# Reading an antibody interface with a bacterial ubiquinone-binding protein

The target, a bacterial ubiquinone-binding protein: MTEIERSALVMYSAEQMFDLVNDVASYPQFLPGCRGAEVIHSDAQTLEARLELSRAGIRQSFVTRNQLERPKSMTLTLVDGPFESFTGQWQFTPLSEDACKVTFTLAFSMKSRLIAAAAGKIFSDLANQMVAVMCERAEVIYGKPQ

The starting binder, an antibody Fv: VH: QVQLQESGPGLVKPSETLSLTCTVSGFSVSSNNIHWVRQAPGKGLEWLGVIRSSGSTIYNTPFTSRLTISVDTSKNQFSLKLSSVTAADTAVYYCARITGSFNQHWGQGTLVTVSS VL: EIVLTQSPDFQSVTPKEKVTITCRASQSAGRSLHWYQQKPDQSPKLLIKHVFELESGIPSRFSGSGSGTDFTLTINSLEAEDAATYYCQQQYVSPWTFGQGTKLEIK

Predicted starting complex, target first:
């Protein structure tokens, strides 16, 4: 079982950070190792998406169904992928109208020891970078405050 | 009851500075984001910029050298100044409170004509 | 900057018919795409926020759909009072931008 928790304080609102994280279709543009993203289903309460990740020539794909509580949180559950277990959550805690705390948690285990040895680091490396990458992306999307 | 009201001169001469005031009530000026949007006669809507609750501003790219948005918390007023105006700046100017959940309150708008 | 292109620019429509207005974004706007109605001499009125969410007080004949770069506003049974100009707007990428507008008139 791999467990990861990362957080940051940002000068963007909880709504802004939620919306940025929820734009899964754009992940290939900026998320390291992400080769593709496909939105399979989208409605006001859910987003189901496939991500394709690559590291050192190893490719892995998985599908999550995300339950959305804008702007507070989203919960990531596994639909399909090389995991025995997978649970993730984003939390966006308002500090002001223009600032929030972003928290990402992920817990997972791979289906087999062979898959874990070959590809487990793809998922742990990405998960450890997620908050920092989203903070960098926010400056691109929302602009730097003057 | 949230209210916003734009005011200022209806006529401005070319090359001068357009100056508008947005007087607000029903919310705290220190905890809200105020946007300015304009609409040239017969044309679409154009976002000018925002002043955030922190006092920081973000301006639409064409306006970065000419536009100043500010707040006077003691008067519950927001201000827009646009320097070096031309006929192309003739428009109805709106101020709006837009929250993170996208709740919106717009002023009625004020027409500014740039003419010699 | 995201350019929003609406289609059509203008449409003359018969009451009770279904009307579809499209908005295409030059790059992903995520779900930060909104629809406004504007009648002559009035400020814009928010109809739908975040693609799907009908604003309070807006009739259920209005609906929105889409994601990413392609979005649609639908009026399922047009009423005479729906004659207006409609704008899409994105708040995702700074600067915020509006579509050029779609004017609906009643035949």
């Amino acid at each position: 079982m791999t467990e990861i928790e990362r957080s940051a304080l940002v000068m963007y609102s909880a709504e802004q950070m939620f919306d940025l994280v929820n734009d899964v279709a754009s992940y290939p543009q900026f998320l390291p190792g992400c080769r593709g993203a496909e939105v399979i289903h989208s409605d006001a309460q859910t987003l189901e998406a496939r991500l394709e990740l690559s590291r050192a020539g190893i490719r892995q794909s998985f599908v999550t169904r995300n339950q959305l509580e804008r702007p507070k949180s989203m919960t990531l559950t596994l639909v399909d992928g090389p995991f025995e277990s997978f649970t993730g959550q984003w939390q966006f805690t308002p500090l002001s109208e223009d600032a929030c705390k972003v928290t990402f948690t992920l817990a997972f285990s791979m289906k087999s020891r062979l898959i874990a040895a070959a590809a487990g680091k793809i998922f742990s490396d990405l998960a450890n970078q997620m908050v920092a990458v989203m903070c960098e992306r926010a400056e691109v999307i929302y602009g730097k405050p003057q | 009851q949230v209210q916003l009201q734009e005011s200022g001169p209806g006529l401005v001469k070319p090359s001068e500075t357009l100056s508008l005031t947005c007087t607000v009530s029903g919310f705290s000026v220190s905890s809200n984001n105020i946007h300015w949007v304009r609409q040239a006669p017969g044309k679409g809507l154009e976002w000018l910029g925002v002043i955030r609750s922190s006092g920081s501003t973000i301006y639409n790219t064409p306006f970065t050298s000419r536009l100043t948005i500010s707040v006077d918390t003691s008067k519950n007023q927001f201000s827009l100044k646009l320097s070096s105006v031309t006929a192309a700046d003739t428009a109805v100017y709106y101020c709006a409170r837009i929250t993170g959940s996208f709740n919106q309150h717009w002023g009625q708008g004020t027409l500014v004509t740039v003419s010699s | 900057e995201i350019v929003l292109t609406q289609s059509p620019d203008f449409q003359s429509v018969t009451p009770k018919e279904k009307v579809t207005i499209t908005c295409r974004a030059s790059q992903s706007a995520g779900r930060s795409l909104h629809w406004y109605q504007q009648k002559p001499d009035q400020s814009p009125k928010l109809l739908i926020k975040h693609v799907f969410e009908l604003e309070s007080g807006i009739p259920s004949r209005f609906s929105g759909s889409g994601s990413g770069t392609d979005f649609t506003l639908t009026i399922n049974s047009l009423e005479a009072e729906d004659a207006a100009t409609y704008y899409c707007q994105q708040q995702y990428v700074s600067p915020w931008t509006f579509g050029q507008g779609t004017k609906l008139e009643i035949k």

Binder residues carry the prefix H: (heavy chain) or L: (light chain), and unprefixed residues belong to the target. Numbering is sequential along each chain and follows no antibody scheme.

The site combines a helical patch, where Leu20, Ile141 and Tyr142 lie beside Asp23, with a strand bearing Ser42 and Asp43 and loops bearing Arg70, Glu97 and Asp98. Initially, the light chain covers the patch, the strand and Arg70, while the heavy chain meets Asp98 and the target's C-terminal tail. All structures and outcomes here are computed, not measured.

## 1. L:Y92W

In CDR-L3, L:Tyr92 rests against Leu20, Ile141 and Tyr142 and hydrogen-bonds to Asp23. Mutation to tryptophan is predicted to be highly unfavorable for binding. The mutant cannot be placed reliably on the target, perhaps because the larger ring crowds the patch. The starting Fv remains the working design.

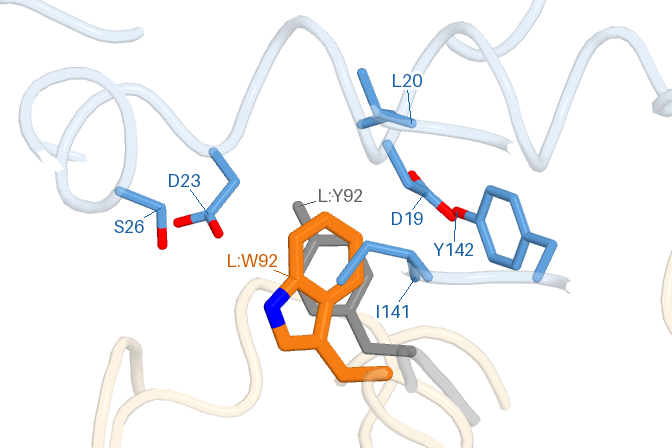
L:Y92W with Asp19, Leu20, Asp23, Ile141 and Tyr142, showing the old side chain in gray, the new in orange and target residues in blue. Dashes in these pictures mark polar contacts in a single prediction; only those that persist from model to model count as bonds in the text.

## 2. L:Y92G

Glycine removes the same tyrosine's ring and its bond to Asp23. This change greatly increases the binder's predicted affinity, and the mutant becomes the working design. L:Gly92 only grazes Ile141 and Tyr142, so the contacts do not explain the gain. The loop may settle more easily with glycine in this setting.

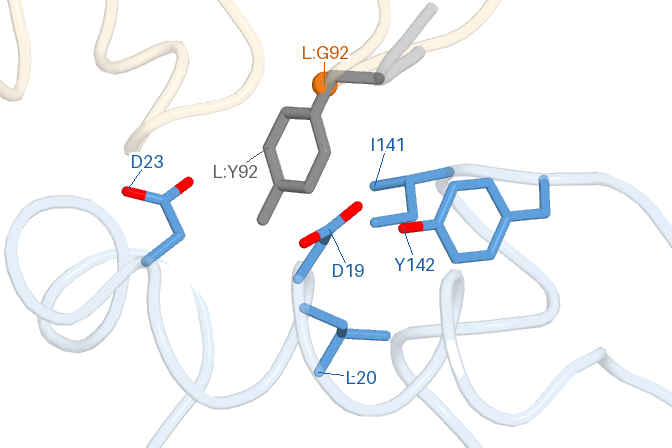
L:Y92G with Leu20, Asp23, Ile141 and Tyr142.

## 3. H:N32K

H:Asn32, in CDR-H1, makes no lasting contact with the target. With lysine here, predicted affinity stays near that of the working design, and the mutation is set aside. H:Lys32 just reaches Glu97, probably too loosely for the opposite charges to matter much.

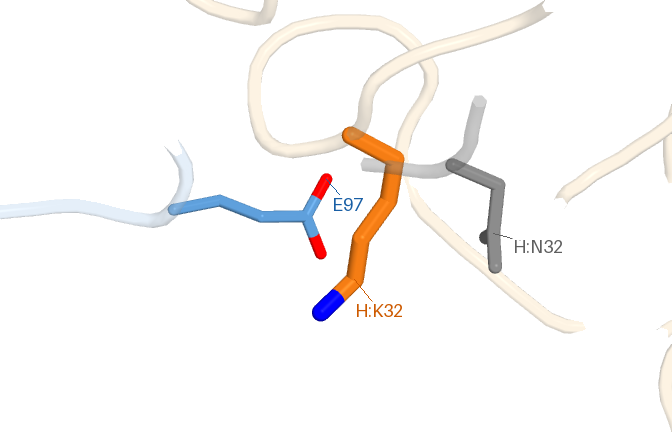
H:N32K with Glu97.

## 4. H:S54D

H:Ser54, in CDR-H2, hydrogen-bonds to Asp98 through its backbone. Aspartate is computed to be roughly neutral for binding and is not adopted. That bond gives way to a faint contact with Met11, while H:Ile58 settles against Pro145, so loss and gain may cancel.

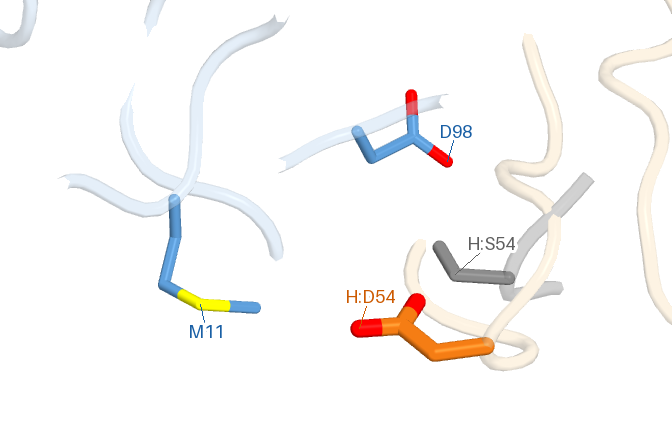
H:S54D with Met11 and Asp98.

## 5. L:R31H/L:H50D/L:V93W

L:Arg31, in CDR-L1, hydrogen-bonds to Ser42 and the backbones of Asp43 and Thr46. L:His50, in CDR-L2, bonds to Arg70, and L:Val93, in CDR-L3, lies against Ile141. Changing all three sharply decreases predicted affinity.

The binder shifts: L:His31 bonds to Asp19 and Arg70, L:Asp50 finds no stable partner, and L:Trp93 stays on Ile141. H:Ile58 gains Pro145, but H:Ser53 loses a bond to Asp98, L:Ser28 loses Asp23, and L:Phe52 leaves Asp43. These scattered losses may explain the result, though no single mutation can be blamed.

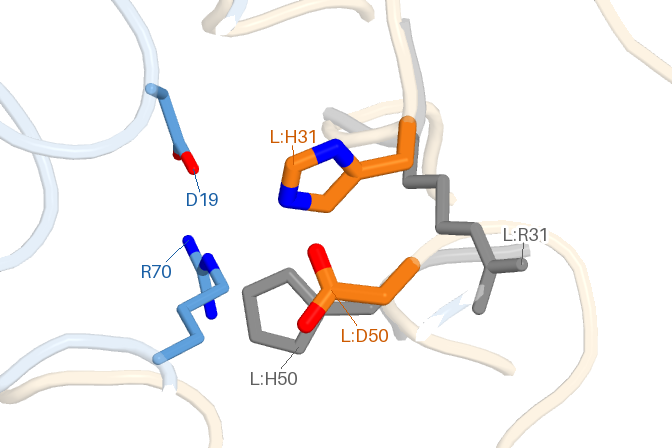
L:R31H/L:H50D with Asp19 and Arg70, the old binder superimposed on the new pose.

## 6. L:G30D

L:Gly30, in CDR-L1, lightly brushes Asp23. With aspartate in its place, modelled affinity falls far below that of the working design. The new carboxylate sits close to that of Asp23, making charge repulsion the likely cause.

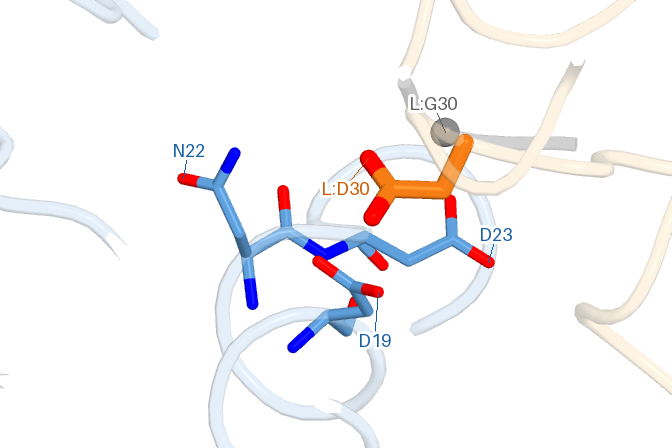
L:G30D with Asp19, Asn22 and Asp23.

## 7. L:S28Q

L:Ser28, also in CDR-L1, hydrogen-bonds to Asp23. Glutamine is predicted to be unfavorable for binding. It lies against Ala25 instead, which suggests that the longer side chain overshoots serine's partner.

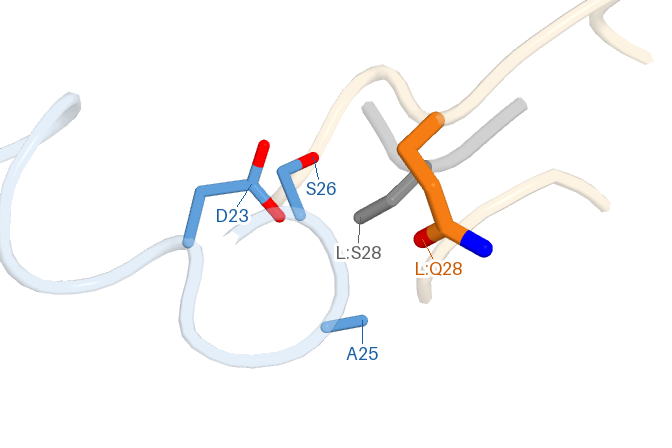
L:S28Q with Asp23, Ala25 and Ser26.

## 8. L:P95S

L:Pro95, in CDR-L3, has no persistent target contact. Changing it to serine greatly decreases computed affinity. L:Ser95 skims Ile141 and L:Ser28 gains a bond to Ser26, neither of which explains the loss. Proline restricts the backbone, so it may hold the neighboring contact residues in position.

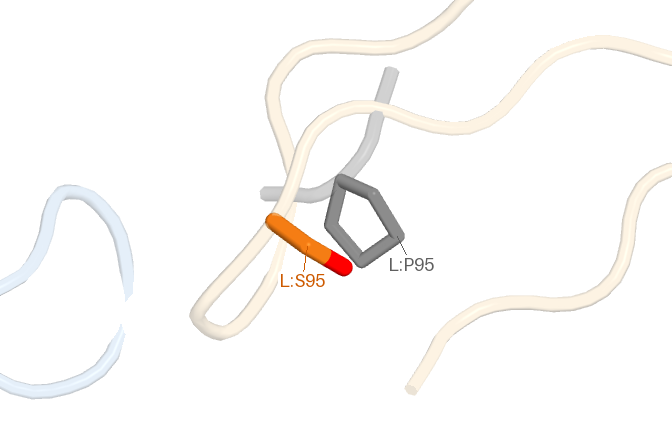
L:P95S, with no target residue near enough to draw.

## 9. L:F52I

L:Phe52, in CDR-L2, lies across Ser42, Asp43 and Ala44. Following mutation to isoleucine, predicted affinity drops steeply. No dependable pose emerges, but a branched side chain plausibly covers this stretch less well than a flat ring.

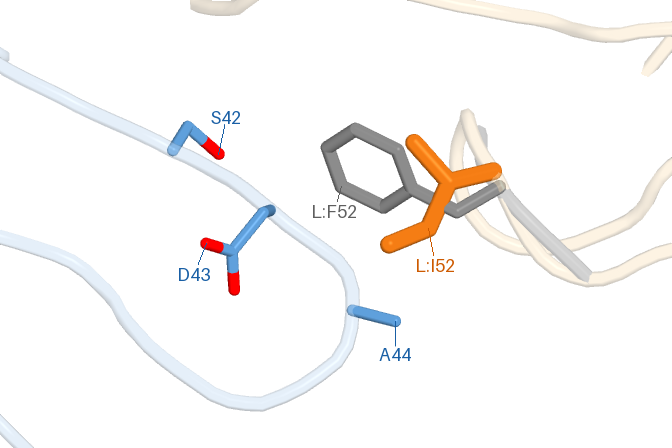
L:F52I overlaid on the working design's pose, with Ser42, Asp43 and Ala44.

## 10. L:R31E

This mutation reverses the charge of L:Arg31, which bonds to Ser42 and the backbones of Asp43 and Thr46. It is predicted to be strongly unfavorable for binding. The mutant's placement is uncertain, but repulsion between glutamate and Asp43 is a reasonable explanation.

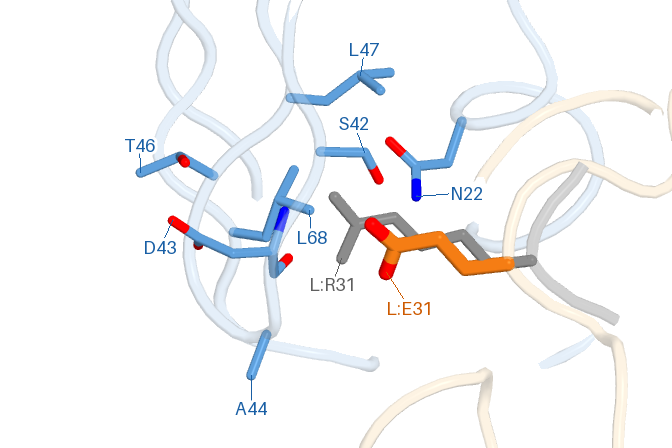
L:R31E overlaid on the working design's pose, with Ser42, Asp43 and Thr46.

## 11. H:S31T

H:Ser31, in CDR-H1, makes glancing contact with Glu97. Threonine leaves the binder's expected affinity essentially unaltered and is not kept. The contact stays marginal, so the added methyl group probably has little to engage.

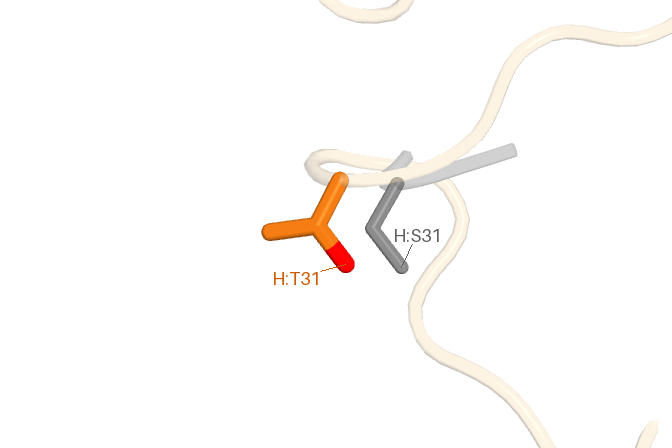
H:S31T, with no target residue within drawing range.

## 12. H:T57S/L:Q27L/L:S28Y

H:Thr57, in CDR-H2, brushes Gln146. In CDR-L1, L:Gln27 grazes Gln29 and L:Ser28 bonds to Asp23. After the triple mutation, computed affinity is far lower than the working design's. There is no trustworthy pose to inspect. Losing the small L:Ser28 would fit mutant 7, but either of the other mutations could contribute.

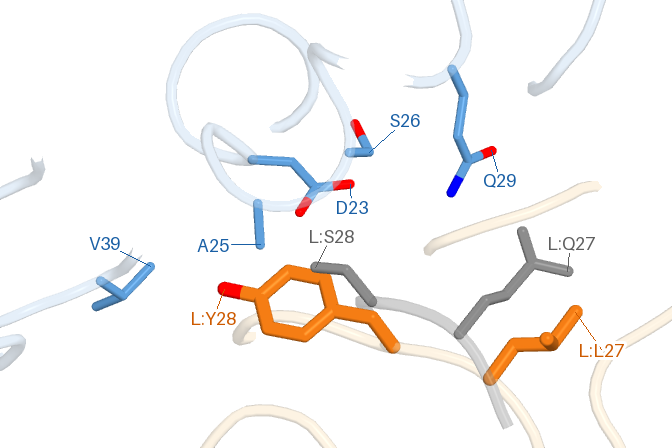
L:Q27L/L:S28Y with Asp23, Ala25, Ser26 and Gln29.

## 13. L:S28R

Here arginine replaces L:Ser28, the hydrogen-bond partner of Asp23. The mutation is modelled as very unfavorable for binding. Like glutamine, arginine ends up against Ala25. In addition, L:Arg31 loses its bond to Thr46, and L:Phe52 loses Asp43 and Ala44. A complementary charge apparently cannot help when the side chain is too long for the spot.

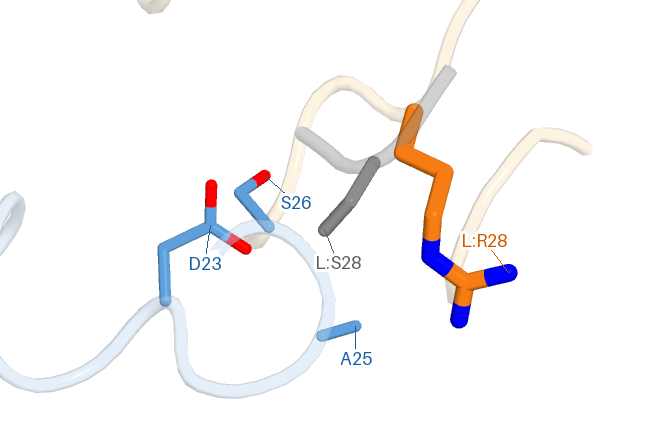
L:S28R with Asp23, Ala25 and Ser26.

## 14. H:N32K/H:S54D/L:G92Y

Beforehand, H:Asn32 has no regular partner, the H:Ser54 backbone bonds to Asp98, and L:Gly92 skims Ile141 and Tyr142. Together, these changes increase predicted affinity, and all three enter the working design.

L:Tyr92 covers Asp19, Leu20, Ile141 and Tyr142 and bonds to Asp23. H:Lys32 and H:Asp54 only graze Glu97 and Met11, respectively. Around them, however, H:Arg97 forms a salt bridge with Glu97, the H:Asn33 backbone bonds to that same glutamate, and H:Ile58 meets Pro145.

Notice that each heavy-chain mutation is neutral alone, and that without them glycine outranks tyrosine. The effects therefore seem to depend on one another, perhaps through how the two chains sit on the target.

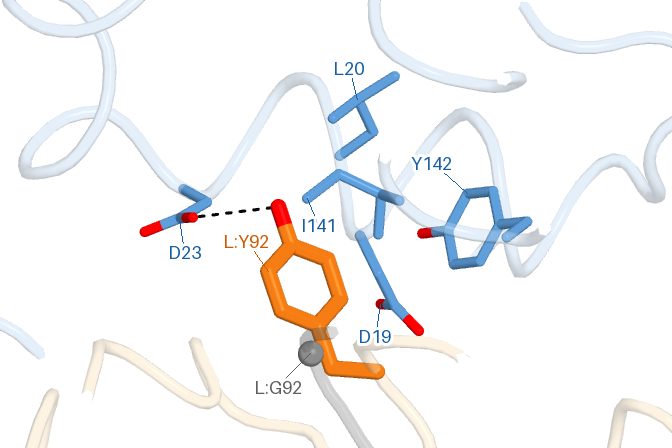
L:G92Y with Asp19, Leu20, Asp23, Ile141 and Tyr142.

## 15. L:S94L

L:Ser94, in CDR-L3, shares a backbone-to-backbone hydrogen bond with Ile141 and leans on Tyr142. With leucine, predicted affinity decreases relative to the new working design. Those contacts persist and so do not account for the loss, although the extra bulk may fit less comfortably.

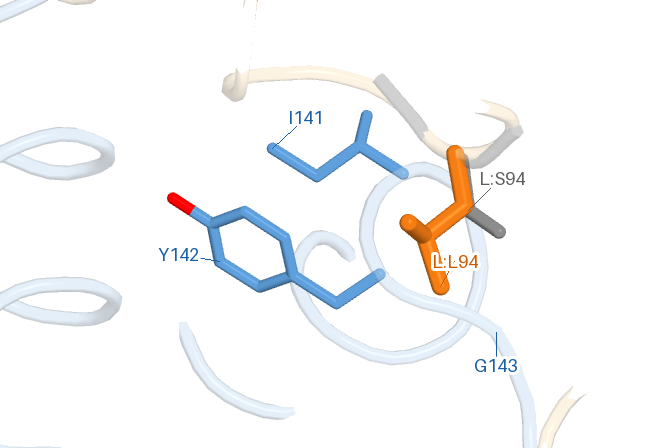
L:S94L with Ile141, Tyr142 and Gly143.

## 16. H:F102L

H:Phe102, in CDR-H3, rests against Arg70. Leucine is predicted to be favorable for binding and joins the working design. H:Leu102 keeps no consistent target contact, so the reason is unclear. A smaller side chain might let the loop sit better beside Arg70.

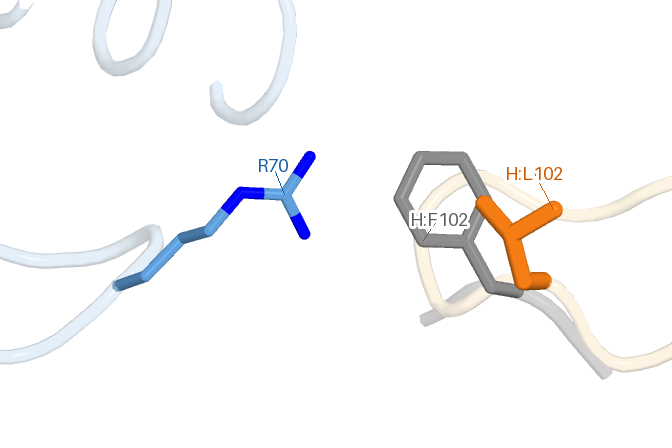
H:F102L with Arg70.

## 17. L:R31T

L:Arg31 now bonds to Ser42 and the Asp43 backbone while lying against Asp43. Threonine leaves the binder's computed affinity about the same, and arginine is retained. L:Thr31 makes no lasting contact, the H:Gly100 backbone loses its bond to Arg70, and L:Tyr92 gains contact with Asp19. Arginine's bonds thus appear dispensable in this background, which points to negative charge as the problem in mutant 10.

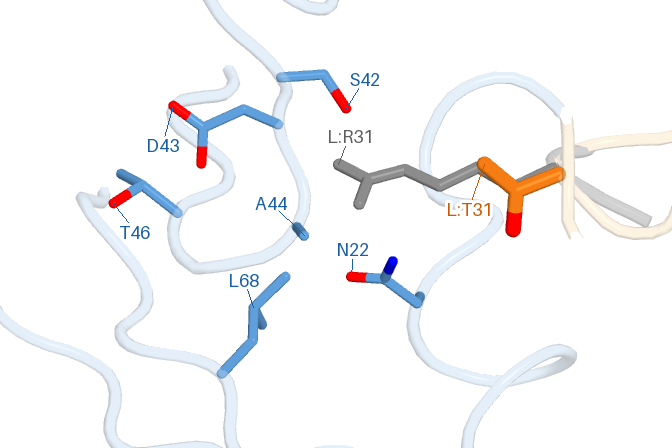
L:R31T with Ser42, Asp43 and Thr46.

## The resulting design

The best design overall is mutant 16: VH: QVQLQESGPGLVKPSETLSLTCTVSGFSVSSKNIHWVRQAPGKGLEWLGVIRSDGSTIYNTPFTSRLTISVDTSKNQFSLKLSSVTAADTAVYYCARITGSLNQHWGQGTLVTVSS VL: EIVLTQSPDFQSVTPKEKVTITCRASQSAGRSLHWYQQKPDQSPKLLIKHVFELESGIPSRFSGSGSGTDFTLTINSLEAEDAATYYCQQQYVSPWTFGQGTKLEIK

It differs from the start by H:N32K/H:S54D/H:F102L, with L:Tyr92 restored. It is predicted to bind far better than the start, and its interface is modelled with confidence.

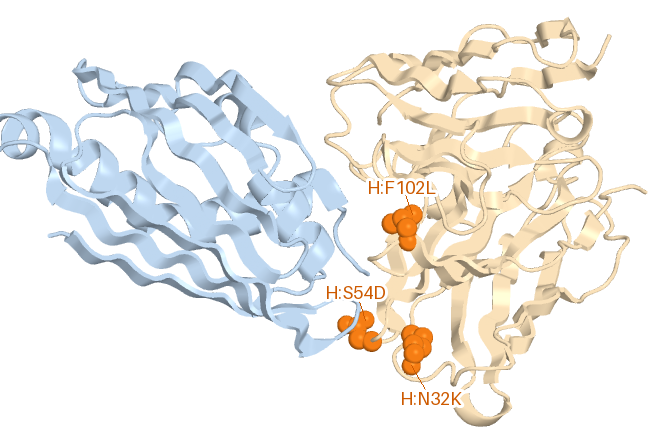
The whole final complex, with the target in pale blue, the binder in pale orange and side chains that differ from the start as orange spheres.

## What this target wants from a binder

At the acidic Glu97–Asp98 loop, the predictions favor hydrogen-bond donors and positive charge. H:Asn33 and H:Ser53 bond to Asp98, H:Arg52 lies against it, and H:Arg97 pairs with Glu97. H:Thr57 and H:Ile58 hold the target's tail, and the H:Gly100 backbone meets Arg70. None of these is mutated alone, so their roles rest on the modelled contacts. Around them, H:Lys32 and H:Asp54 are favored as a pair alongside L:Tyr92, and leucine is preferred to phenylalanine at H:102.

At the helical patch, the favored CDR-L3 has L:Tyr92 and L:Val93 covering nonpolar surface, followed by a small L:Ser94 and a rigid L:Pro95. Glycine can also serve at L:92, depending on the heavy chain. Elsewhere, the predictions favor a short polar residue at L:28 and an aromatic ring at L:52, while L:31 accepts arginine or threonine.

They disfavor acidic side chains at L:30 and L:31, near Asp23 and Asp43, as well as long side chains at L:28, tryptophan at L:92 and leucine at L:94.